# Fitting a nanobody to the helices of an EF-hand protein

The surface covered by this nanobody was mostly helical: a hydrophobic patch with glutamates along one edge and a short loop along another. It belonged to an EF-hand domain-containing protein from Didymodactylos carnosus, possibly to just one domain of it.

Target sequence: MGVSGEVSQSEMLEINRSFREFDQDKNGYITRDEVKECLKKANVRALDAIVDHTLKEMDHSGDGRVSYAEYLKFMTAVYLGEHSDLKRQ

Starting nanobody: QVQLQESGGGLVQAGGSLRLSCAASGSIFIINSMGWYRQAPGKEREQVAGITRGGSTYYADSVKGRFTISRDNDTVYLQMNSLKPEDTAVYYCAAVATVPPFPGLKLEYWGQGTQVTVSS

A model of the two together, with the target as the first chain:
């Protein structure tokens, strides 16, 4: 594999910004309702199944919400996957 | 939703220059790429230039050497030099955005267009 285990500083800032946008209560967790509310306010029409699947994939603790650590782990893998796709092309 | 605000169009004589700008805004969005398209009356819309977050650029053959695209964060610029009457068109800013954590959600946004008219 040619992919390092690290995201760039700019990617880290994007991860942190997006979590803050979804975590409106600033309690360190995001919920399905917070995500759907943010998408609705931004006029993004995402299928509920996509949103629910993605959130469930992040929620390793199974407590119905996503912590910053879970979000960071998921988004890190997303960005590293993009790095790998670019190298393969 | 991402909002795109274009400016800089107008009337210019052949051989002249114009600089277009377009600012993208949207709190939950990542703007992956931005670009400029144009459409002259009776013709299909064509891509003029594009630029990614990483700085990779694209130019249509008809504008290479005369137009320069640049990007500062989520604002894109098109410097148009040595303008010709055939450059007359409505110029549209466009952006491709994503919404973390949903990388498969790619969204296209378009500006309202700005008229560029190049007189002989």
């Amino acid at each position: 594999m040619g992919v390092s285990g690290e995201v760039s500083q700019s990617e880290m800032l994007e991860i942190n910004r997006s979590f803050r946008e979804f975590d409106q209560d600033k309690n360190g967790y995001i919920t399905r309702d917070e995500v759907k509310e943010c998408l609705k306010k931004a006029n993004v029409r995402a299928l509920d199944a996509i949103v629910d699947h993605t959130l469930k994939e992040m929620d390793h603790s199974g407590d119905g919400r996503v912590s910053y650590a879970e979000y960071l782990k998921f988004m890190t893998a997303v960005y590293l996957g993009e790095h790998s796709d670019l190298k393969r092309q | 939703q991402v909002q795109l605000q274009e400016s800089g169009g107008g009337l210019v004589q052949a051989g002249g220059s114009l600089r277009l700008s377009c600012a993208a805004s949207g709190s939950i969005f990542i703007i992956n790429s931005m670009g400029w398209y144009r459409q002259a009356p009776g013709k299909e819309r064509e891509q003029v230039a594009g630029i990614t977050r990483g700085g990779s650029t694209y130019y249509a053959d008809s504008v290479k050497g005369r137009f320069t695209i640049s990007r500062d964060n989520d604002t894109v610029y098109l410097q148009m030099n040595s303008l010709k009457p055939e450059d007359t068109a409505v110029y549209y800013c466009a952006a491709v955005a994503t919404v973390p954590p949903f990388p498969g959600l790619k969204l296209e946004y378009w500006g309202q267009g700005t008229q560029v008219t190049v007189s002989s």

Residues are numbered sequentially along each chain, not by an antibody scheme. At the outset, the nanobody's CDR3 laid Pro101 and Phe102 across the hydrophobic patch, CDR1 reached the target's Glu14, Glu21 and Ala42, and Arg53 in CDR2 formed a salt bridge with that same Glu14.

Every structure here was computed, as was every verdict on binding; nothing was measured. Each mutant was made from, and compared with, the template, meaning the best design up to that point.

## The edge of the hydrophobic patch

Swapping proline 100 to serine in CDR3 was predicted to be helpful. The proline had rested against the target's Ser18 and Met75, whereas serine only brushed these and their neighbors. Elsewhere, binder Ser27 met target Arg17, Ile28 reached Phe22, and Ile30 moved from Glu14 to Tyr79, while Pro101 lost Thr54. Removing a rigid proline may have let the loops settle differently. This mutant became the template.

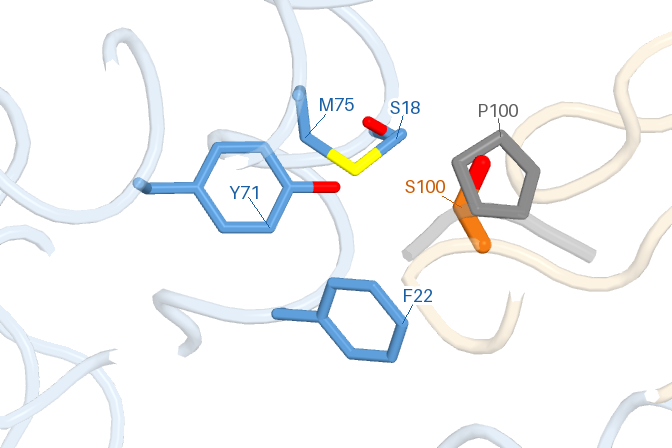
Proline 100 to serine near target Ser18, Phe22, Tyr71 and Met75, with the old side chain gray, the new one orange and target residues blue. Only one of the repeated predictions is pictured each time, with dashes for its possible hydrogen bonds; some don't hold up in repeat predictions, and the text doesn't count them.

Isoleucine 30 to histidine, in CDR1, was favored by the calculation. Isoleucine had offered only a nonpolar contact with the target's Tyr79. Histidine kept it and added hydrogen bonds to Glu14 and Glu82, suggesting that a polar ring suited this mix of aromatic and acidic neighbors. The backbone of binder Phe29 also gained a hydrogen bond to target Arg17, although a few contacts faded elsewhere. His30 was carried forward.

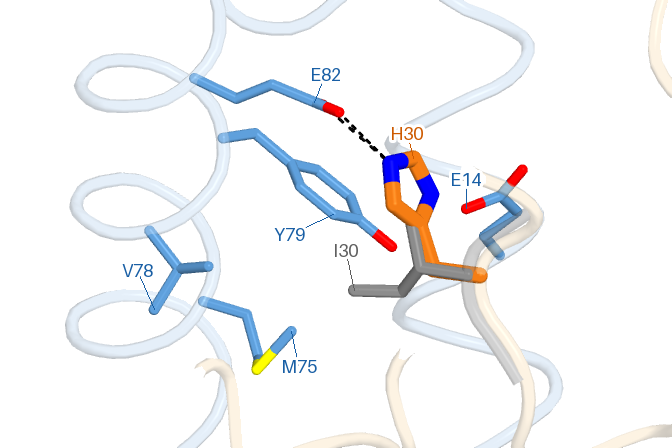
Isoleucine 30 to histidine among target Glu14, Met75, Val78, Tyr79 and Glu82.

## Around the target's Ala42 and Val44

Changing valine 99 to isoleucine in CDR3 brought a large predicted loss. Valine had touched the target's Val44, and isoleucine touched both Val44 and Leu39. The contacts alone did not explain the result, though the extra methyl group may have crowded a snug spot.

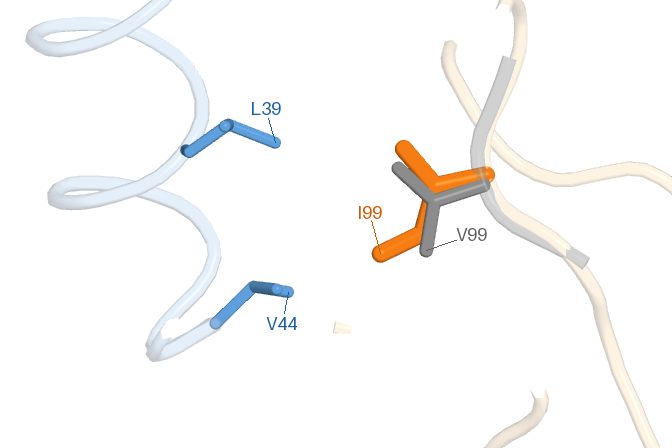
Valine 99 to isoleucine beside target Leu39 and Val44.

Phenylalanine 29 to alanine, in CDR1, was strongly disfavored. The ring had covered the target's Ala42 and Val44, and without it the complex could not be modelled reliably. A lone methyl group presumably left too much of that nonpolar surface uncovered.

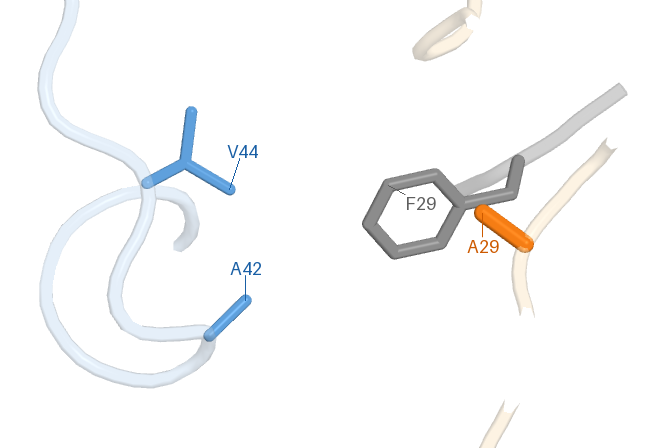
Phenylalanine 29 to alanine next to target Ala42 and Val44.

Next door, isoleucine 28 to asparagine was far inferior by the score. Isoleucine had nestled among the target's Ser18, Glu21, Phe22 and Ala42; the mutant had no dependable placement. Burying an amide is costly without hydrogen-bond partners, which may have been the difficulty here.

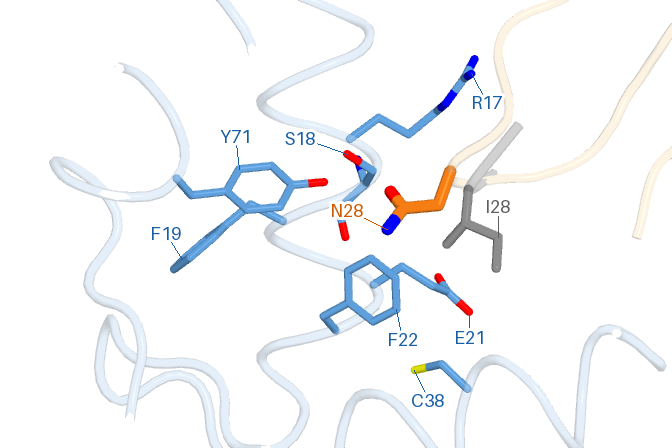
Isoleucine 28 to asparagine, laid onto the template's pose, with target Arg17, Ser18, Phe19, Glu21, Phe22, Cys38 and Tyr71.

## CDR2 at the rim

The swap of glycine 54 to leucine was predicted to be harmful. Glycine had only grazed the target's Leu86, and leucine made a fuller hydrophobic contact with it. Any benefit was apparently outweighed, perhaps because the CDR2 turn needed glycine's backbone freedom.

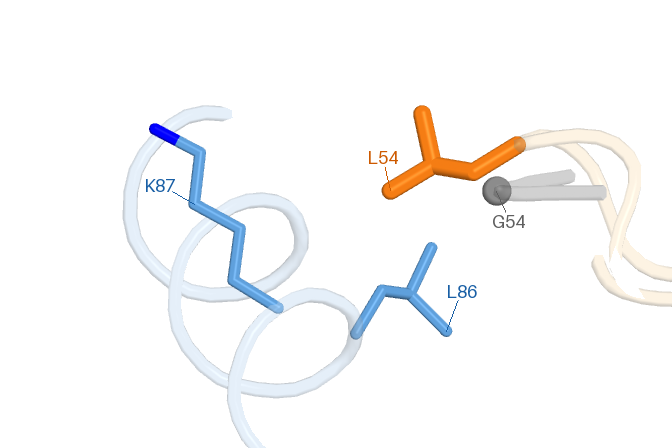
Glycine 54 to leucine near target Leu86 and Lys87.

A large predicted loss followed the swap of arginine 53 to lysine. Both side chains formed a salt bridge with the target's Glu14, so the contacts gave no clear reason. Arginine's broad, flat guanidinium group may have offered a geometry that lysine's amine could not match.

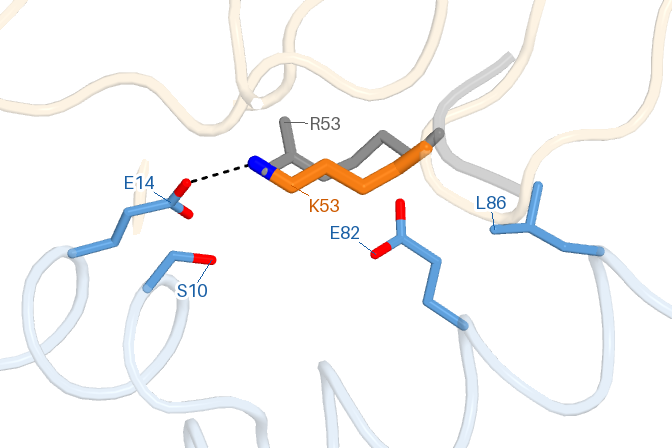
Arginine 53 to lysine with target Ser10, Glu14, Glu82 and Leu86.

## The flanks of CDR1 and CDR3

One mutant combined serine 27 to tyrosine, leucine 105 to aspartate and leucine 107 to isoleucine, and the calculation strongly disfavored it. In the template, Ser27 had sat against the target's Arg17 and Glu21, Leu105 had skimmed the loop from Val44 to Ala46, and Leu107 had leaned on Val44. No trustworthy complex emerged. A bulky ring, a charge beside nonpolar residues or altered branching could each have contributed.

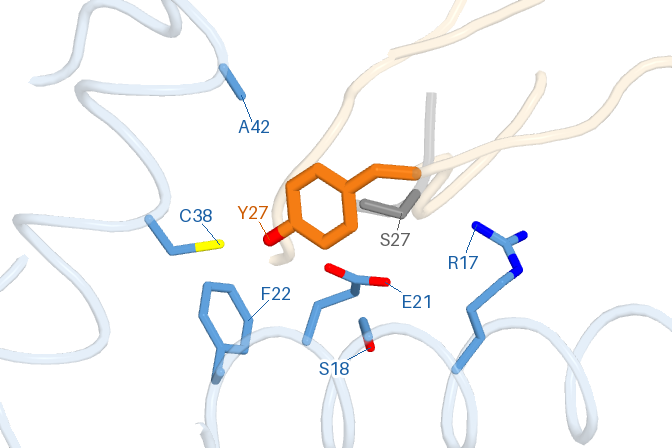
Serine 27 to tyrosine with target Arg17, Ser18, Glu21, Phe22, Cys38 and Ala42.

Histidine 30 to arginine was predicted to be very harmful. Arginine formed a salt bridge with the target's Glu82 and lay along Met75 and Tyr79, but histidine's hydrogen bond to Glu14 was gone, as was the backbone bond from binder Phe29 to target Arg17. Linking both glutamates with a compact ring seemed to matter more than supplying a positive charge.

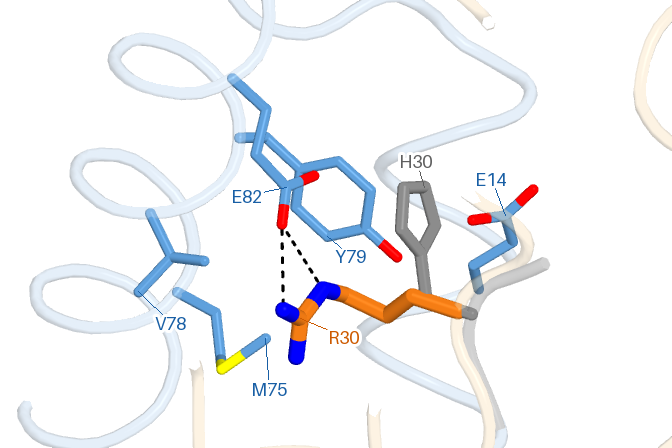
Histidine 30 to arginine among target Glu14, Met75, Val78, Tyr79 and Glu82.

## The body of CDR3 and its neighbors

With proline 103 to glycine, the design was far inferior by the score. Proline had pressed against the target's Val78, and the glycine mutant could not be positioned with any certainty. The swap removed both a nonpolar ring and a backbone restraint, and either could have mattered.

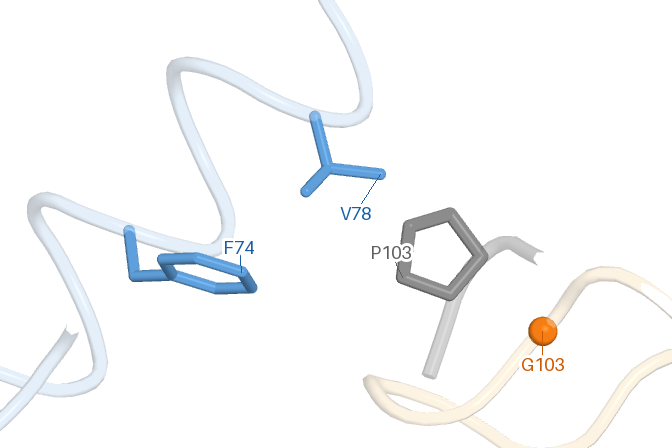
Proline 103 to glycine near target Phe74 and Val78.

Valine 96 to glutamate, serine 100 to isoleucine and leucine 105 to isoleucine were together predicted to be harmless, with no clear gain. Position 96 stayed off the target. Ile100 made firmer contact than serine had, meeting the target's Glu14, Ser18 and Met75, and Ile105 reached target Ile50. However, hydrogen bonds from binder Phe29 to target Arg17 and from binder Asn32 to target Glu82 disappeared, possibly offsetting the added packing. The template stayed as it was.

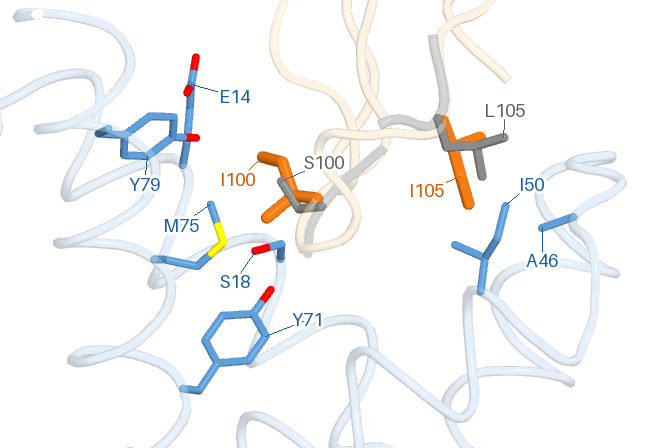
Serine 100 to isoleucine and leucine 105 to isoleucine, with target Glu14, Ser18, Ala46, Ile50, Tyr71, Met75 and Tyr79.

Threonine 52 to glycine in CDR2, joined by serine 100 to isoleucine and leucine 105 to isoleucine, gave a predicted gain. Threonine had been in marginal contact with the target's Leu86 and Gln89, and glycine made no lasting contact. Ile100 again covered target Ser18 and Met75, and Ile105 again found Ile50. Binder Phe29 lost its backbone bond, but Asn32 kept its bond and Ser27 gained one to target Glu21.

This mutant differed from the previous one at both 52 and 96, so the gain could not be assigned to a single swap. All three swaps entered the template.

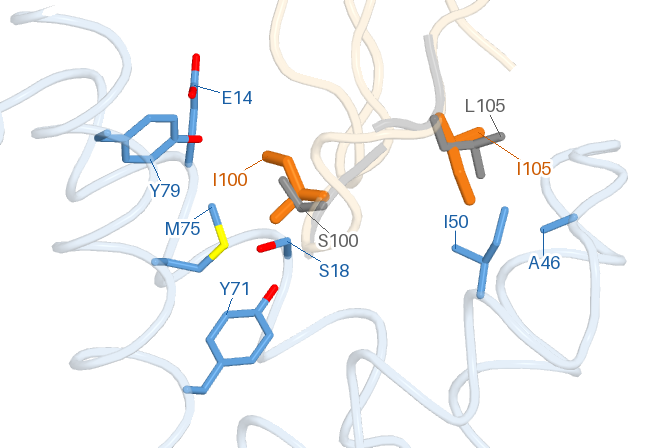
Serine 100 to isoleucine and leucine 105 to isoleucine in the mutant carrying Gly52, with target Glu14, Ser18, Ala46, Ile50, Tyr71, Met75 and Tyr79.

## Across the loops

The calculation strongly disfavored the combination of histidine 30 to isoleucine, isoleucine 100 to proline and glycine 104 to histidine. Ile30 touched the target's Glu14 but gave up both glutamate hydrogen bonds and the Tyr79 contact. Pro100 still met target Ser18 and Met75, position 104 stayed clear of the target, and binder Ser27 let go of Glu21. The lost hydrogen bonds were a plausible cause, though the swaps were not separated.

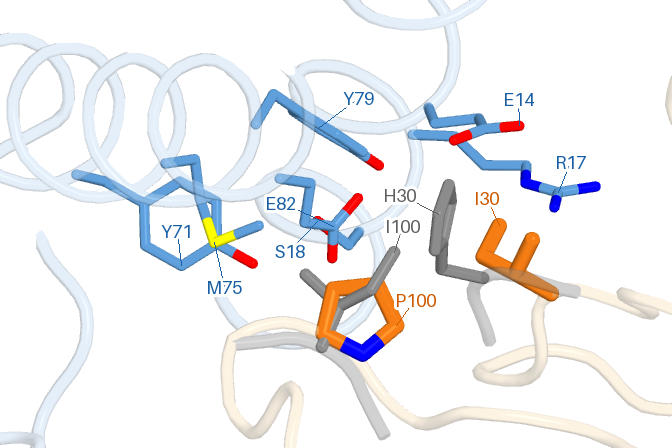
Isoleucine 100 to proline and histidine 30 to isoleucine, with target Glu14, Arg17, Ser18, Tyr71, Met75, Tyr79 and Glu82.

Histidine 30 to tyrosine, arginine 53 to asparagine and phenylalanine 102 to isoleucine together produced a large predicted loss. In the template, His30 had linked the target's Glu14 and Glu82, Arg53 had only loosely approached them, and Phe102 had sat among target Val35, Leu39, Val51 and Thr54. The mutant yielded no reliable model. Isoleucine may have underfilled that pocket, but the other swaps could also have been responsible.

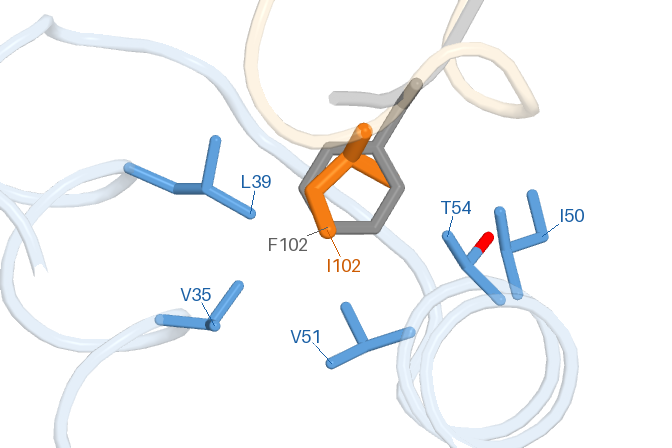
Phenylalanine 102 to isoleucine among target Val35, Leu39, Ile50, Val51 and Thr54.

A mutant bearing serine 27 to tyrosine, isoleucine 28 to leucine and glycine 54 to tyrosine was far inferior by the score. Tyr27 reached the target's Cys38 and Ala42 but lacked serine's hydrogen bond to Glu21. Leu28 traded target Glu21 and Ala42 for Cys38, and Tyr54 formed hydrogen bonds to Glu11, Glu82 and His83. Meanwhile, binder Phe29 lost target Ala42, and Ile100 lost Ser18 and Met75. The new rim contacts may have come at the expense of more central ones.

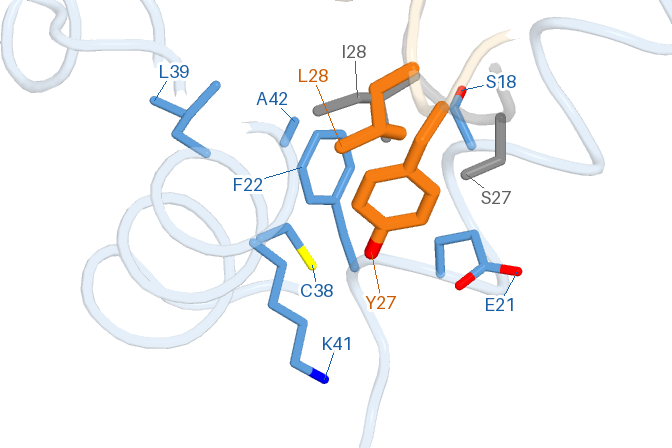
Isoleucine 28 to leucine and serine 27 to tyrosine, with target Ser18, Glu21, Phe22, Cys38, Leu39, Lys41 and Ala42.

Tyrosine 109 to tryptophan, at the base of CDR3, was predicted to be very harmful. Tyrosine had made glancing contact with the target's Val44, and tryptophan made none that persisted. Binder Ile28, His30 and Phe102 lost packing with target Ala42, Glu82 and Leu39, respectively, suggesting that the larger ring disturbed the loops from a distance.

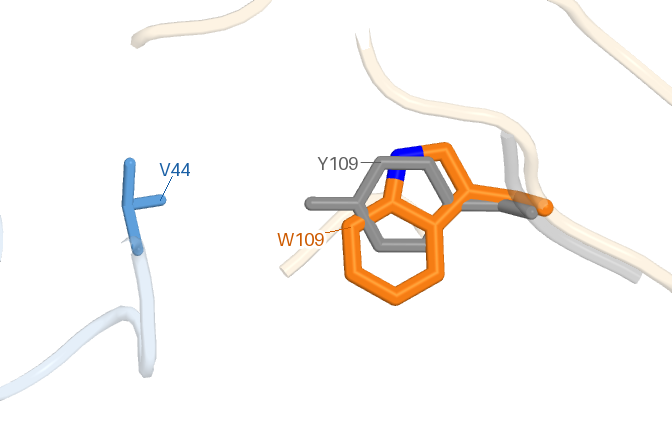
Tyrosine 109 to tryptophan near target Val44.

## What this target wants

The best design carried isoleucine 30 to histidine, threonine 52 to glycine, proline 100 to isoleucine and leucine 105 to isoleucine. It was far superior to the starting nanobody by the score, and its interface was modelled with confidence.

Final nanobody: QVQLQESGGGLVQAGGSLRLSCAASGSIFHINSMGWYRQAPGKEREQVAGIGRGGSTYYADSVKGRFTISRDNDTVYLQMNSLKPEDTAVYYCAAVATVIPFPGIKLEYWGQGTQVTVSS

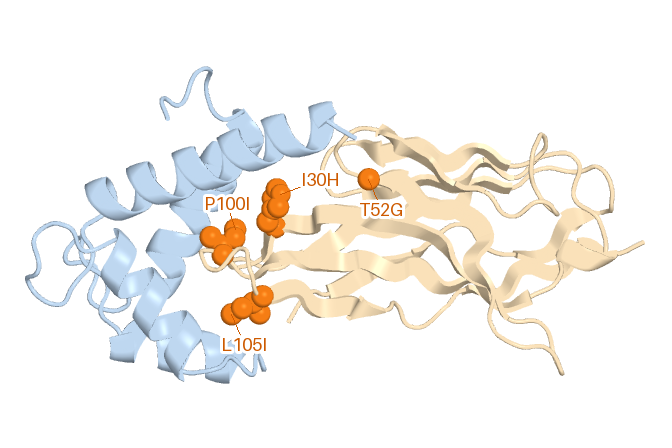
The whole final complex, with the target pale blue, the binder pale orange and side chains that differ from the start as orange spheres.

The predictions favored a closely fitted hydrophobic center. Binder Pro101 lay against target Phe22, Met58, Tyr71, Phe74 and Met75, Phe102 occupied the pocket by Val35 and Leu39, and Pro103 covered Val78. Isoleucines at 100 and 105 extended this surface, though they were favored only as part of a combination. Alongside, the models preferred nonpolar Ile28, aromatic Phe29 and compact Val99 around the target's Ala42 and Val44.

At the acidic edge, the calculation favored well-placed hydrogen bonds: binder His30 to target Glu14 and Glu82, accompanied by Asn32 to Glu82 and small Ser27 to Glu21. It also preferred arginine over lysine at binder position 53. The framework's Asp74 remained close to the like-charged target Glu14, and no mutant tested it.

The predictions argued against making binder position 28 polar, stripping the rings from 29 or 103, putting arginine at 30, or adding bulk at 54, 99 or 109. Extra contacts were often not enough, and the favored designs kept the hydrophobic center seated while pairing polar groups with the glutamates beside it.